# Designing a nanobody against a bacterial DUF4258 domain-containing protein

Target, the DUF4258 domain-containing protein: MAAETIDMRDDVTDKYGNLVYLTDERWDHIIEGHGILNGHRAEILSTVRSGKRRRSPYHPEIFFYKKTFRHLKGRLQKIEVVVAFHWQGDKSNNFIVTAYPA

Starting nanobody, numbered sequentially along the chain: QVQLVESGGGLVQAGGSLRLSCAASGYTVSTYVNGWFRQAPGKEREGVAAMNALGNRTLYADSVKGRFTISRDKGKNTVYLQMDSLKPEDTATYYCAARDSSIASRRFKHWGQGTQVTVSS

Computed backbone of the complex, before any changes:
Amino acid sequence: MAAETIDMRDDVTDKYGNLVYLTDERWDHIIEGHGILNGHRAEILSTVRSGKRRRSPYHPEIFFYKKTFRHLKGRLQKIEVVVAFHWQGDKSNNFIVTAYPA
Amino acid sequence: QVQLVESGGGLVQAGGSLRLSCAASGYTVSTYVNGWFRQAPGKEREGVAAMNALGNRTLYADSVKGRFTISRDKGKNTVYLQMDSLKPEDTATYYCAARDSSIASRRFKHWGQGTQVTVSS
Repeated sequence: MAAETIDMRDDVTDKYGNLVYLTDERWDHIIEGHGILNGHRAEILSTVRSGKRRRSPYHPEIFFYKKTFRHLKGRLQKIEVVVAFHWQGDKSNNFIVTAYPA
Repeated sequence: QVQLVESGGGLVQAGGSLRLSCAASGYTVSTYVNGWFRQAPGKEREGVAAMNALGNRTLYADSVKGRFTISRDKGKNTVYLQMDSLKPEDTATYYCAARDSSIASRRFKHWGQGTQVTVSS
């Protein structure tokens, strides 16, 4: 039976009340560059939900979230997630751009 | 092993309603993306509805928006498709499907055997 595809997204809210989303397309792209993160989508979402946020000094729309996961091994113990904060018309449009071990 | 078993299909008059059930085993429905697909004879299989693993996002085909509702009961590990205002063109075999949300893949890998829905005019 041929496999079918439907693209979904996950929404999370950070500690400041901002809605941030991760699409399946973006998730696949992250894993192409950082295959060690495959299977760890929940940790990426957790990093946005409760990680320490800092603003990029070069791009005012870019924020970094970082969180430590002591139950993971090696470089996976620290994950950094890059989020773009944008507006699309009158609505906010905040999305995960990429993630990597940090 | 993941197993999906559909039920609730049958014959119904146009304008009627049916509720399909998909009993899941081998995984928890809240850890997978769950979807409903359908295939009519001589047509390609098409996506009908889907729900993300978190349960806070749903998608519907344009042809069923406002008439069909995907839902789940985590206590029964079951996914549902409520189908209202049924039309003859909804006649098809309906399949539930699932994929692991944590793995980079958009393909649905687990499929039920299907349940027939026939809507008479």

All structures and binding changes described here were predicted by computation, not observed in experiments.

## CDR3 at the target's N-terminus

In terms of predicted binding, R107T left the binder on par with the running best, at this point the starting nanobody. Arg107 in CDR3 only grazed target Ala3, Glu4 and Thr5, and threonine still grazed the last two. The long, charged side chain apparently contributed little here. The mutation was not kept.

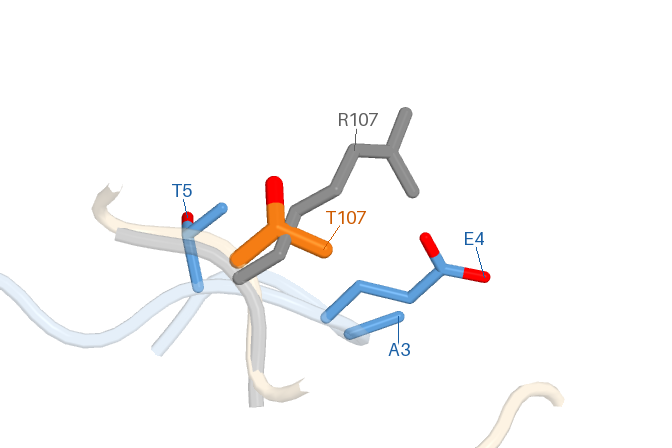
R107T beside target Ala3, Glu4 and Thr5, with the old side chain gray, the new one orange and target residues blue. These views use one predicted model apiece and draw its polar contacts as dashes; the description keeps to bonds found in a majority of the models.

The F108Y variant, set against the running best, was a weaker binder in the model. Phe108 in CDR3 had packed against target Ile6 and shared a backbone hydrogen bond with target Glu4. The variant could not be placed reliably, so its contacts were unknown. Tyrosine adds only a hydroxyl, which may have been poorly accommodated beside the hydrophobic Ile6.

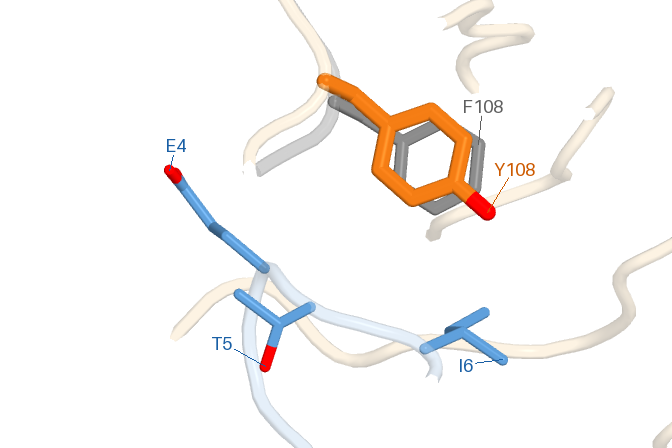
F108Y with target Glu4, Thr5 and Ile6.

## CDR2 and the middle of CDR3

With N52D, binding was expected to weaken sharply. Asn52 in CDR2 had rested against target Met8 and hydrogen-bonded to target Asp10 and the Arg9 backbone. No dependable structure emerged for the variant. Aspartate has nearly the same shape, but it cannot donate the amide's hydrogen bonds, and it would probably repel Asp10.

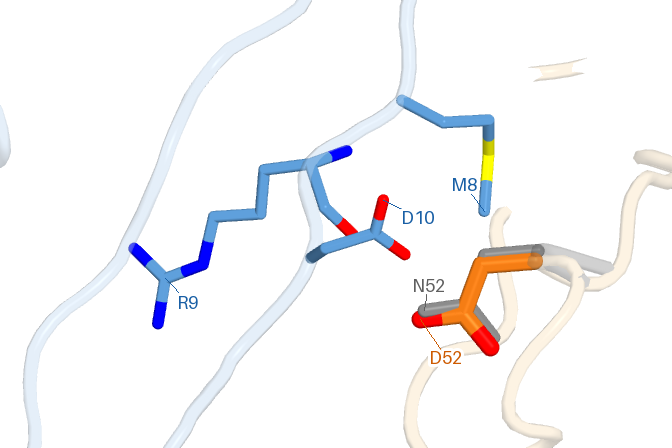
N52D with target Met8, Arg9 and Asp10.

A104P/S105R/R107T made the binder inferior to the running best in predicted binding. In CDR3, Ala104 had packed against target Trp27 and Ile31, with its backbone hydrogen-bonded to target Asn38, while Ser105 only brushed target Asp28. The new arrangement was uncertain. Since R107T alone had been neutral, suspicion fell on proline, which lacks a backbone NH, or on the bulk of Arg105.

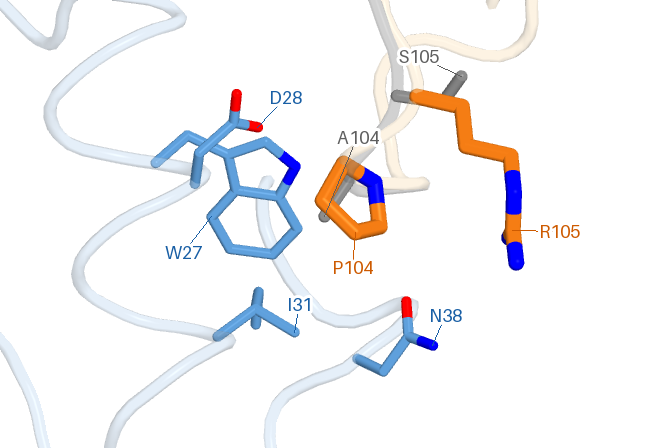
A104P and S105R with target Trp27, Asp28, Ile31 and Asn38.

The R57Q/I103Y variant was predicted to be a stronger binder than the running best. Arg57 in CDR2 had formed a salt bridge with target Asp11 but lay close to the like-charged target Arg9. Neutral Gln57 gave up the bridge, packed against target Met8 and Arg9, and hydrogen-bonded to the Arg9 backbone.

In CDR3, Ile103 had hardly reached the target, whereas Tyr103 packed against target Asn38 and Gly39 and bonded through its backbone to target Trp27. Binder Ala50, Arg107 and Phe108 also gained packing, although Ala104 lost its contact with Trp27. Relief of repulsion and the larger aromatic surface could each have helped. The pair was carried forward as the running best.

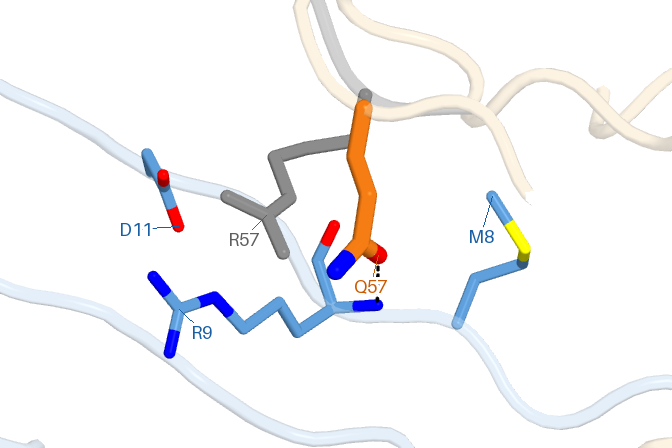
R57Q with target Met8, Arg9 and Asp11.

## CDR1 and the base of CDR3

When V33F/R99G was applied, modelled binding weakened greatly. Val33 in CDR1 had lightly touched target Met8, and Arg99 in CDR3 had made a salt bridge with target Asp24 and a hydrogen bond to the target Ile6 backbone. The variant's placement was unreliable. Glycine could supply neither side-chain interaction, and phenylalanine may have crowded Met8, but the two effects could not be separated.

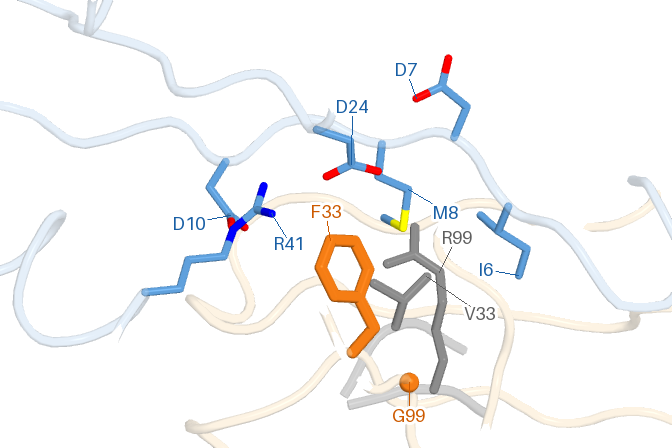
R99G and V33F with target Ile6, Asp7, Met8, Asp10, Asp24 and Arg41.

In computed binding, T28S put the binder level with the running best. Neither threonine nor serine at this CDR1 position made lasting contact with the target, so removing a methyl group presumably mattered little. Thr28 was retained.

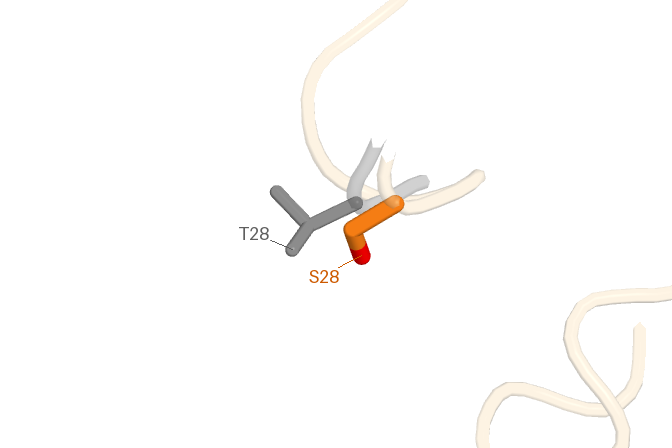
T28S, with no target residue near enough to be drawn.

## CDR3 between the target's N-terminus and helices

The S105Y/F108Y variant was a much weaker predicted binder than the running best, and it gave no trustworthy structure. It replaced the small Ser105 next to target Asp28, along with the Phe108 ring that now packed against target Thr5 and Ile6. F108Y had already been unfavorable in the starting nanobody, and a large ring at 105 may have added crowding.

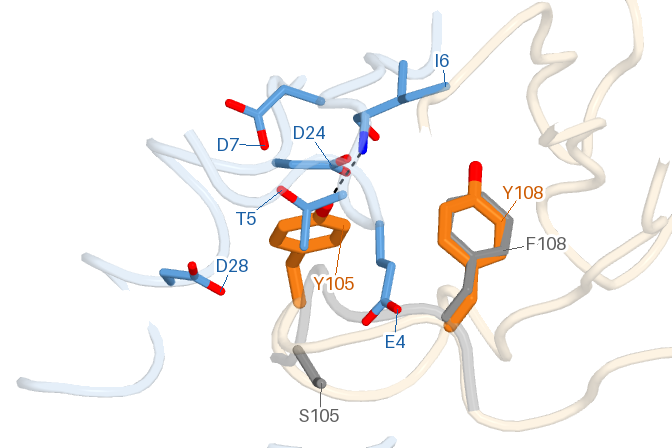
F108Y and S105Y with target Glu4, Thr5, Ile6, Asp7, Asp24 and Asp28.

With F108W, binding was expected to weaken. Tryptophan still packed against target Ile6, but the backbone hydrogen bond to target Glu4 and the packing against Thr5 disappeared. Binder Phe37 and Arg107 lost their packing against Glu4, and Tyr103 lost its bond to target Trp27. In this setting, the larger ring seemed to unsettle its neighbors.

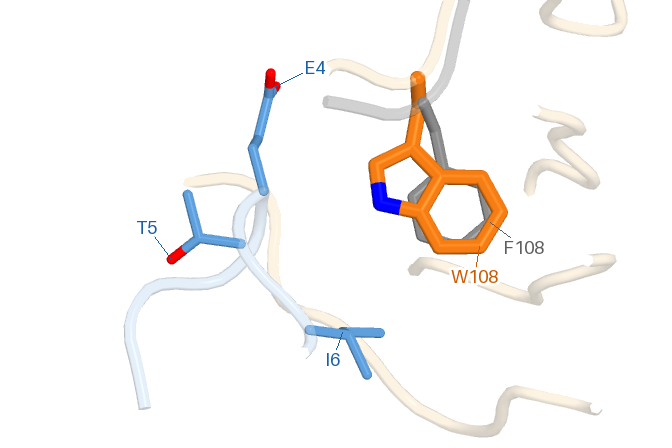
F108W with target Glu4, Thr5 and Ile6.

N34H/S105G/F108W made the binder superior to the running best in predicted binding. Position 34 in CDR1 had no stable target contact before or after. Gly105 formed a backbone hydrogen bond to target Asp28, which serine had only brushed. Trp108 packed against target Ile6 and hydrogen-bonded to the target Ala3 backbone, replacing the bond to Glu4. Arg107 lost its salt bridge and packing with Glu4, and Tyr103 lost its bond to target Trp27.

Because F108W alone had been unfavorable, the gain required at least one of its companions. Glycine may have let the loop settle closer to Asp28, though an indirect effect of His34 could not be excluded. All three mutations were carried forward.

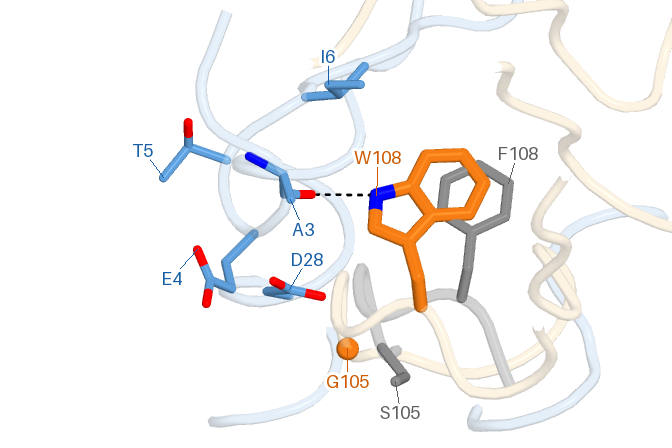
F108W and S105G with target Ala3, Glu4, Thr5, Ile6 and Asp28.

The Y103L/A104P/W108F variant, set against the new running best, was a weaker binder in the model. Leu103 regained the backbone bond to target Trp27 but lost tyrosine's packing against target Asn38 and Gly39. Pro104 kept contact with target Ile31 while losing the packing against Asp28 and the backbone bond to Asn38. Phe108 bonded to the target Glu4 backbone instead of Ala3. A loosened hold around Asn38 was a plausible cause, although no mutation was isolated.

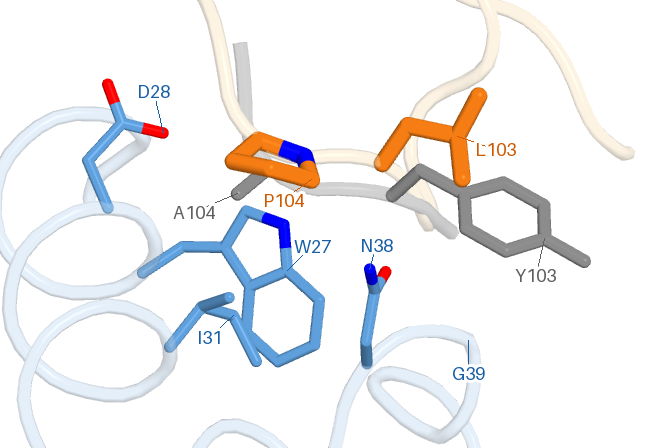
A104P and Y103L with target Trp27, Asp28, Ile31, Asn38 and Gly39.

When S101G was applied, predicted binding weakened. Serine and glycine at this CDR3 position both made only glancing contact with target Trp27 and Arg41, so the contacts did not explain the loss. Serine may have helped hold the loop in shape.

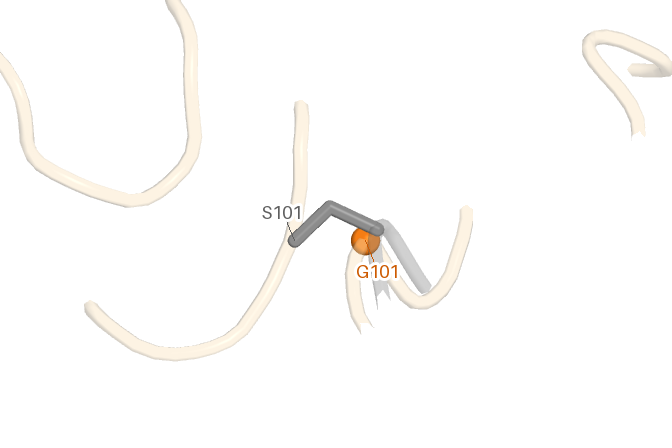
S101G, with no target residue near enough to be drawn.

R107T, tried again, made the binder superior to the running best in computed binding, and it was kept. Neither Arg107 nor Thr107 made steady contact with the target, but neighboring Trp108 gained packing against target Ala3. The benefit was probably indirect. A mutation that had been neutral beside Phe108 in the starting nanobody thus helped once its surroundings had changed.

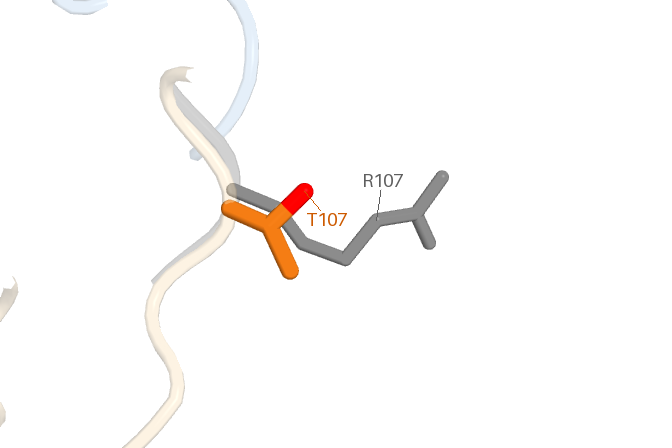
R107T, with no target residue close enough to appear.

The Y103F/G105S variant was predicted to be a far weaker binder than the running best. Phe103 preserved the packing against target Asn38 and Gly39, whereas Ser105 lost the backbone hydrogen bond to target Asp28. This pointed toward glycine as the more important residue, though losing the tyrosine hydroxyl could also have mattered.

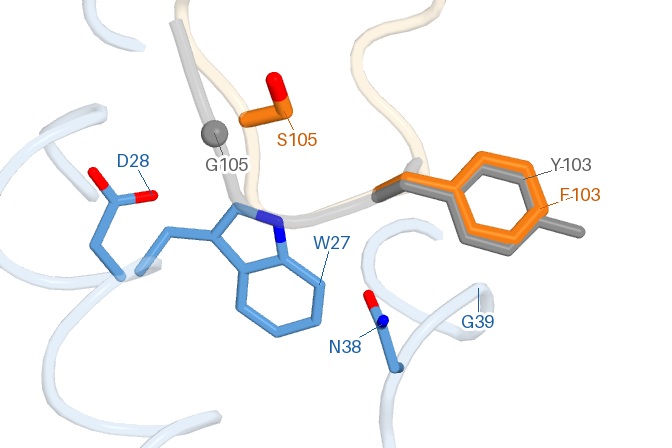
Y103F and G105S with target Trp27, Asp28, Asn38 and Gly39.

## The Met8 surface, the acidic patch and the edge of CDR2

With L59S/S102G/R106N, binding was expected to weaken sharply. In CDR2, Ser59 lost leucine's packing against target Met8, and binder Asn52 and Gln57 lost their Met8 packing too. In CDR3, Gly102 kept the backbone bond to target Gly39 but no longer packed against it.

Arg106 had formed salt bridges with target Asp7 and Asp28 and packed against target Asp24 and Glu25. Asn106 instead contacted target Thr5 and the Ile6 backbone. New hydrogen bonds elsewhere apparently could not compensate for the combined loss of hydrophobic packing and charge pairing.

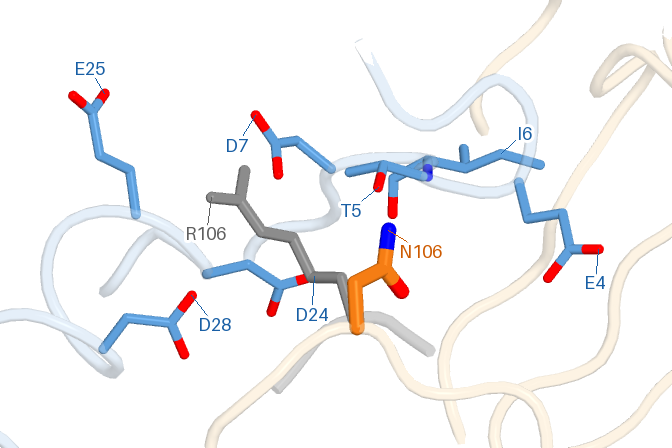
R106N with target Glu4, Thr5, Ile6, Asp7, Asp24, Glu25 and Asp28.

A53M/L59V/G105S left the binder far inferior to the running best in predicted binding. Met53 in CDR2 only skimmed target Asp10 and Leu45, and Val59 kept the packing against target Met8 while adding Met1. Ser105 again lost the bond to target Asp28. Binder Ala104 and Arg106 shed some packing, and framework Gly47 lost its backbone bond to Met1. Both designs that restored serine at 105 had fared badly, which supported a role for glycine without isolating it.

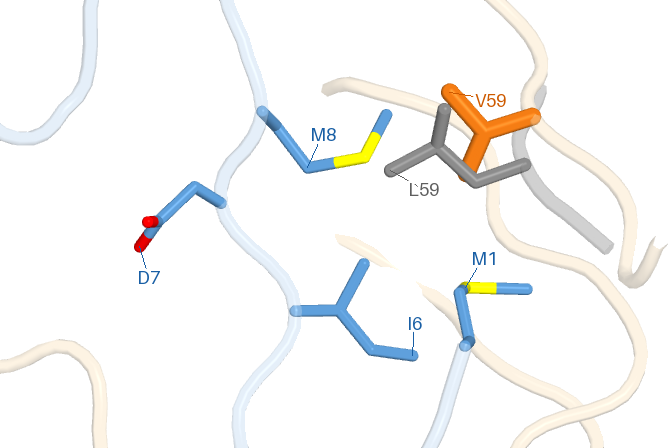
L59V with target Met1, Ile6, Asp7 and Met8.

The N56V variant was a stronger predicted binder than the running best, and it was carried forward. Asn56 in CDR2 had hydrogen-bonded to the target Asp11 backbone, whereas valine made no lasting contact. Binder Ala104 also lost its packing against target Asp28. These changes did not account for the gain, which may have come from the shape of the CDR2 loop.

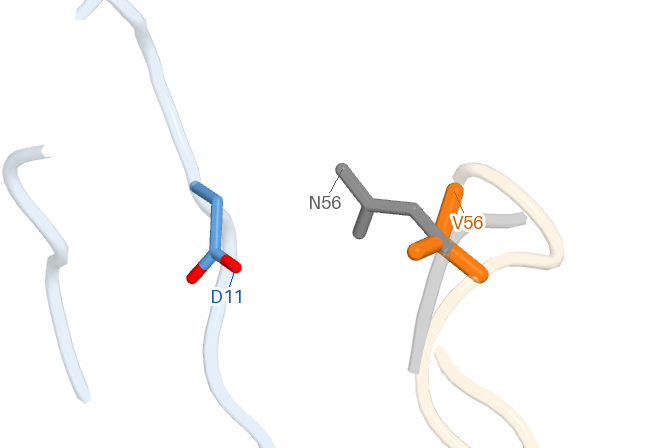
N56V with target Asp11.

When A104R/R106Y was applied, modelled binding weakened greatly. Arg104 kept alanine's contacts with target Ile31 and Asn38, added packing against Asp28 and Glu32, and formed a salt bridge with Glu32. Tyr106 packed across target Asp7, Asp24, Glu25 and Asp28 and hydrogen-bonded to the Glu25 backbone, but both of arginine's salt bridges were gone. The new contacts probably could not replace a positive charge amid these acidic residues, though bulk at 104 may also have hurt.

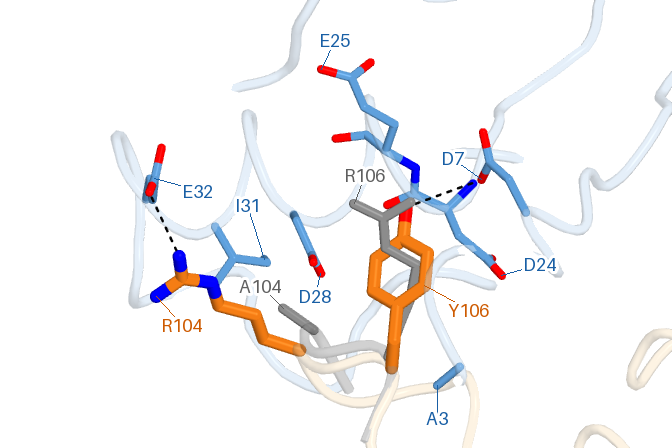
R106Y and A104R with target Ala3, Asp7, Asp24, Glu25, Asp28, Ile31 and Glu32.

## What the predictions favor

The best design overall carried N34H/N56V/R57Q/I103Y/S105G/R107T/F108W. It was predicted to bind far more strongly than the starting nanobody, with a confidently modelled interface.

Final sequence: QVQLVESGGGLVQAGGSLRLSCAASGYTVSTYVHGWFRQAPGKEREGVAAMNALGVQTLYADSVKGRFTISRDKGKNTVYLQMDSLKPEDTATYYCAARDSSYAGRTWKHWGQGTQVTVSS

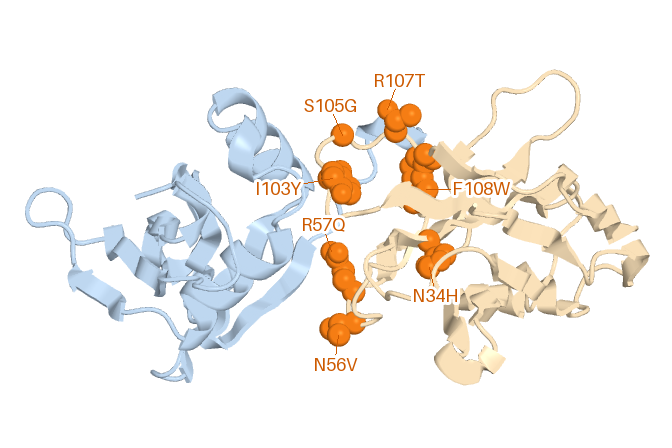
The final complex, with the target pale blue, the binder pale orange and side chains that differ from the start as orange spheres.

The predictions favored hydrophobic cover for the target's N-terminal segment. Binder Val33, Ala50 and Leu59 packed around target Met8, while Phe37 and Trp108 covered target Ala3 and Ile6, and Gly47 bonded to the Met1 backbone. Tryptophan at 108 was favored only in combination with His34 and Gly105. Along the target's short strand, the neutral amides Asn52 and Gln57 supplied hydrogen bonds to the Arg9 backbone.

The target's acidic patch appeared to want positive charge, with binder Arg99 facing Asp24 and Arg106 bridging Asp7 and Asp28. Between those arginines, the predictions favored Ser102 against target Gly39, Tyr103 over Asn38 and Gly39, a small Ala104 against Ile31, and Gly105 with its backbone bonded to Asp28. Ser101, Val56 and Thr107 were preferred despite little or no direct contact.

The clearest single changes to avoid were aspartate at 52, tyrosine at 108 and glycine at 101. Designs that replaced Arg99 or Arg106, put proline at 104, or placed serine or a bulky residue at 105 instead of a smaller one also had weaker predicted binding, although those mutations always came with others.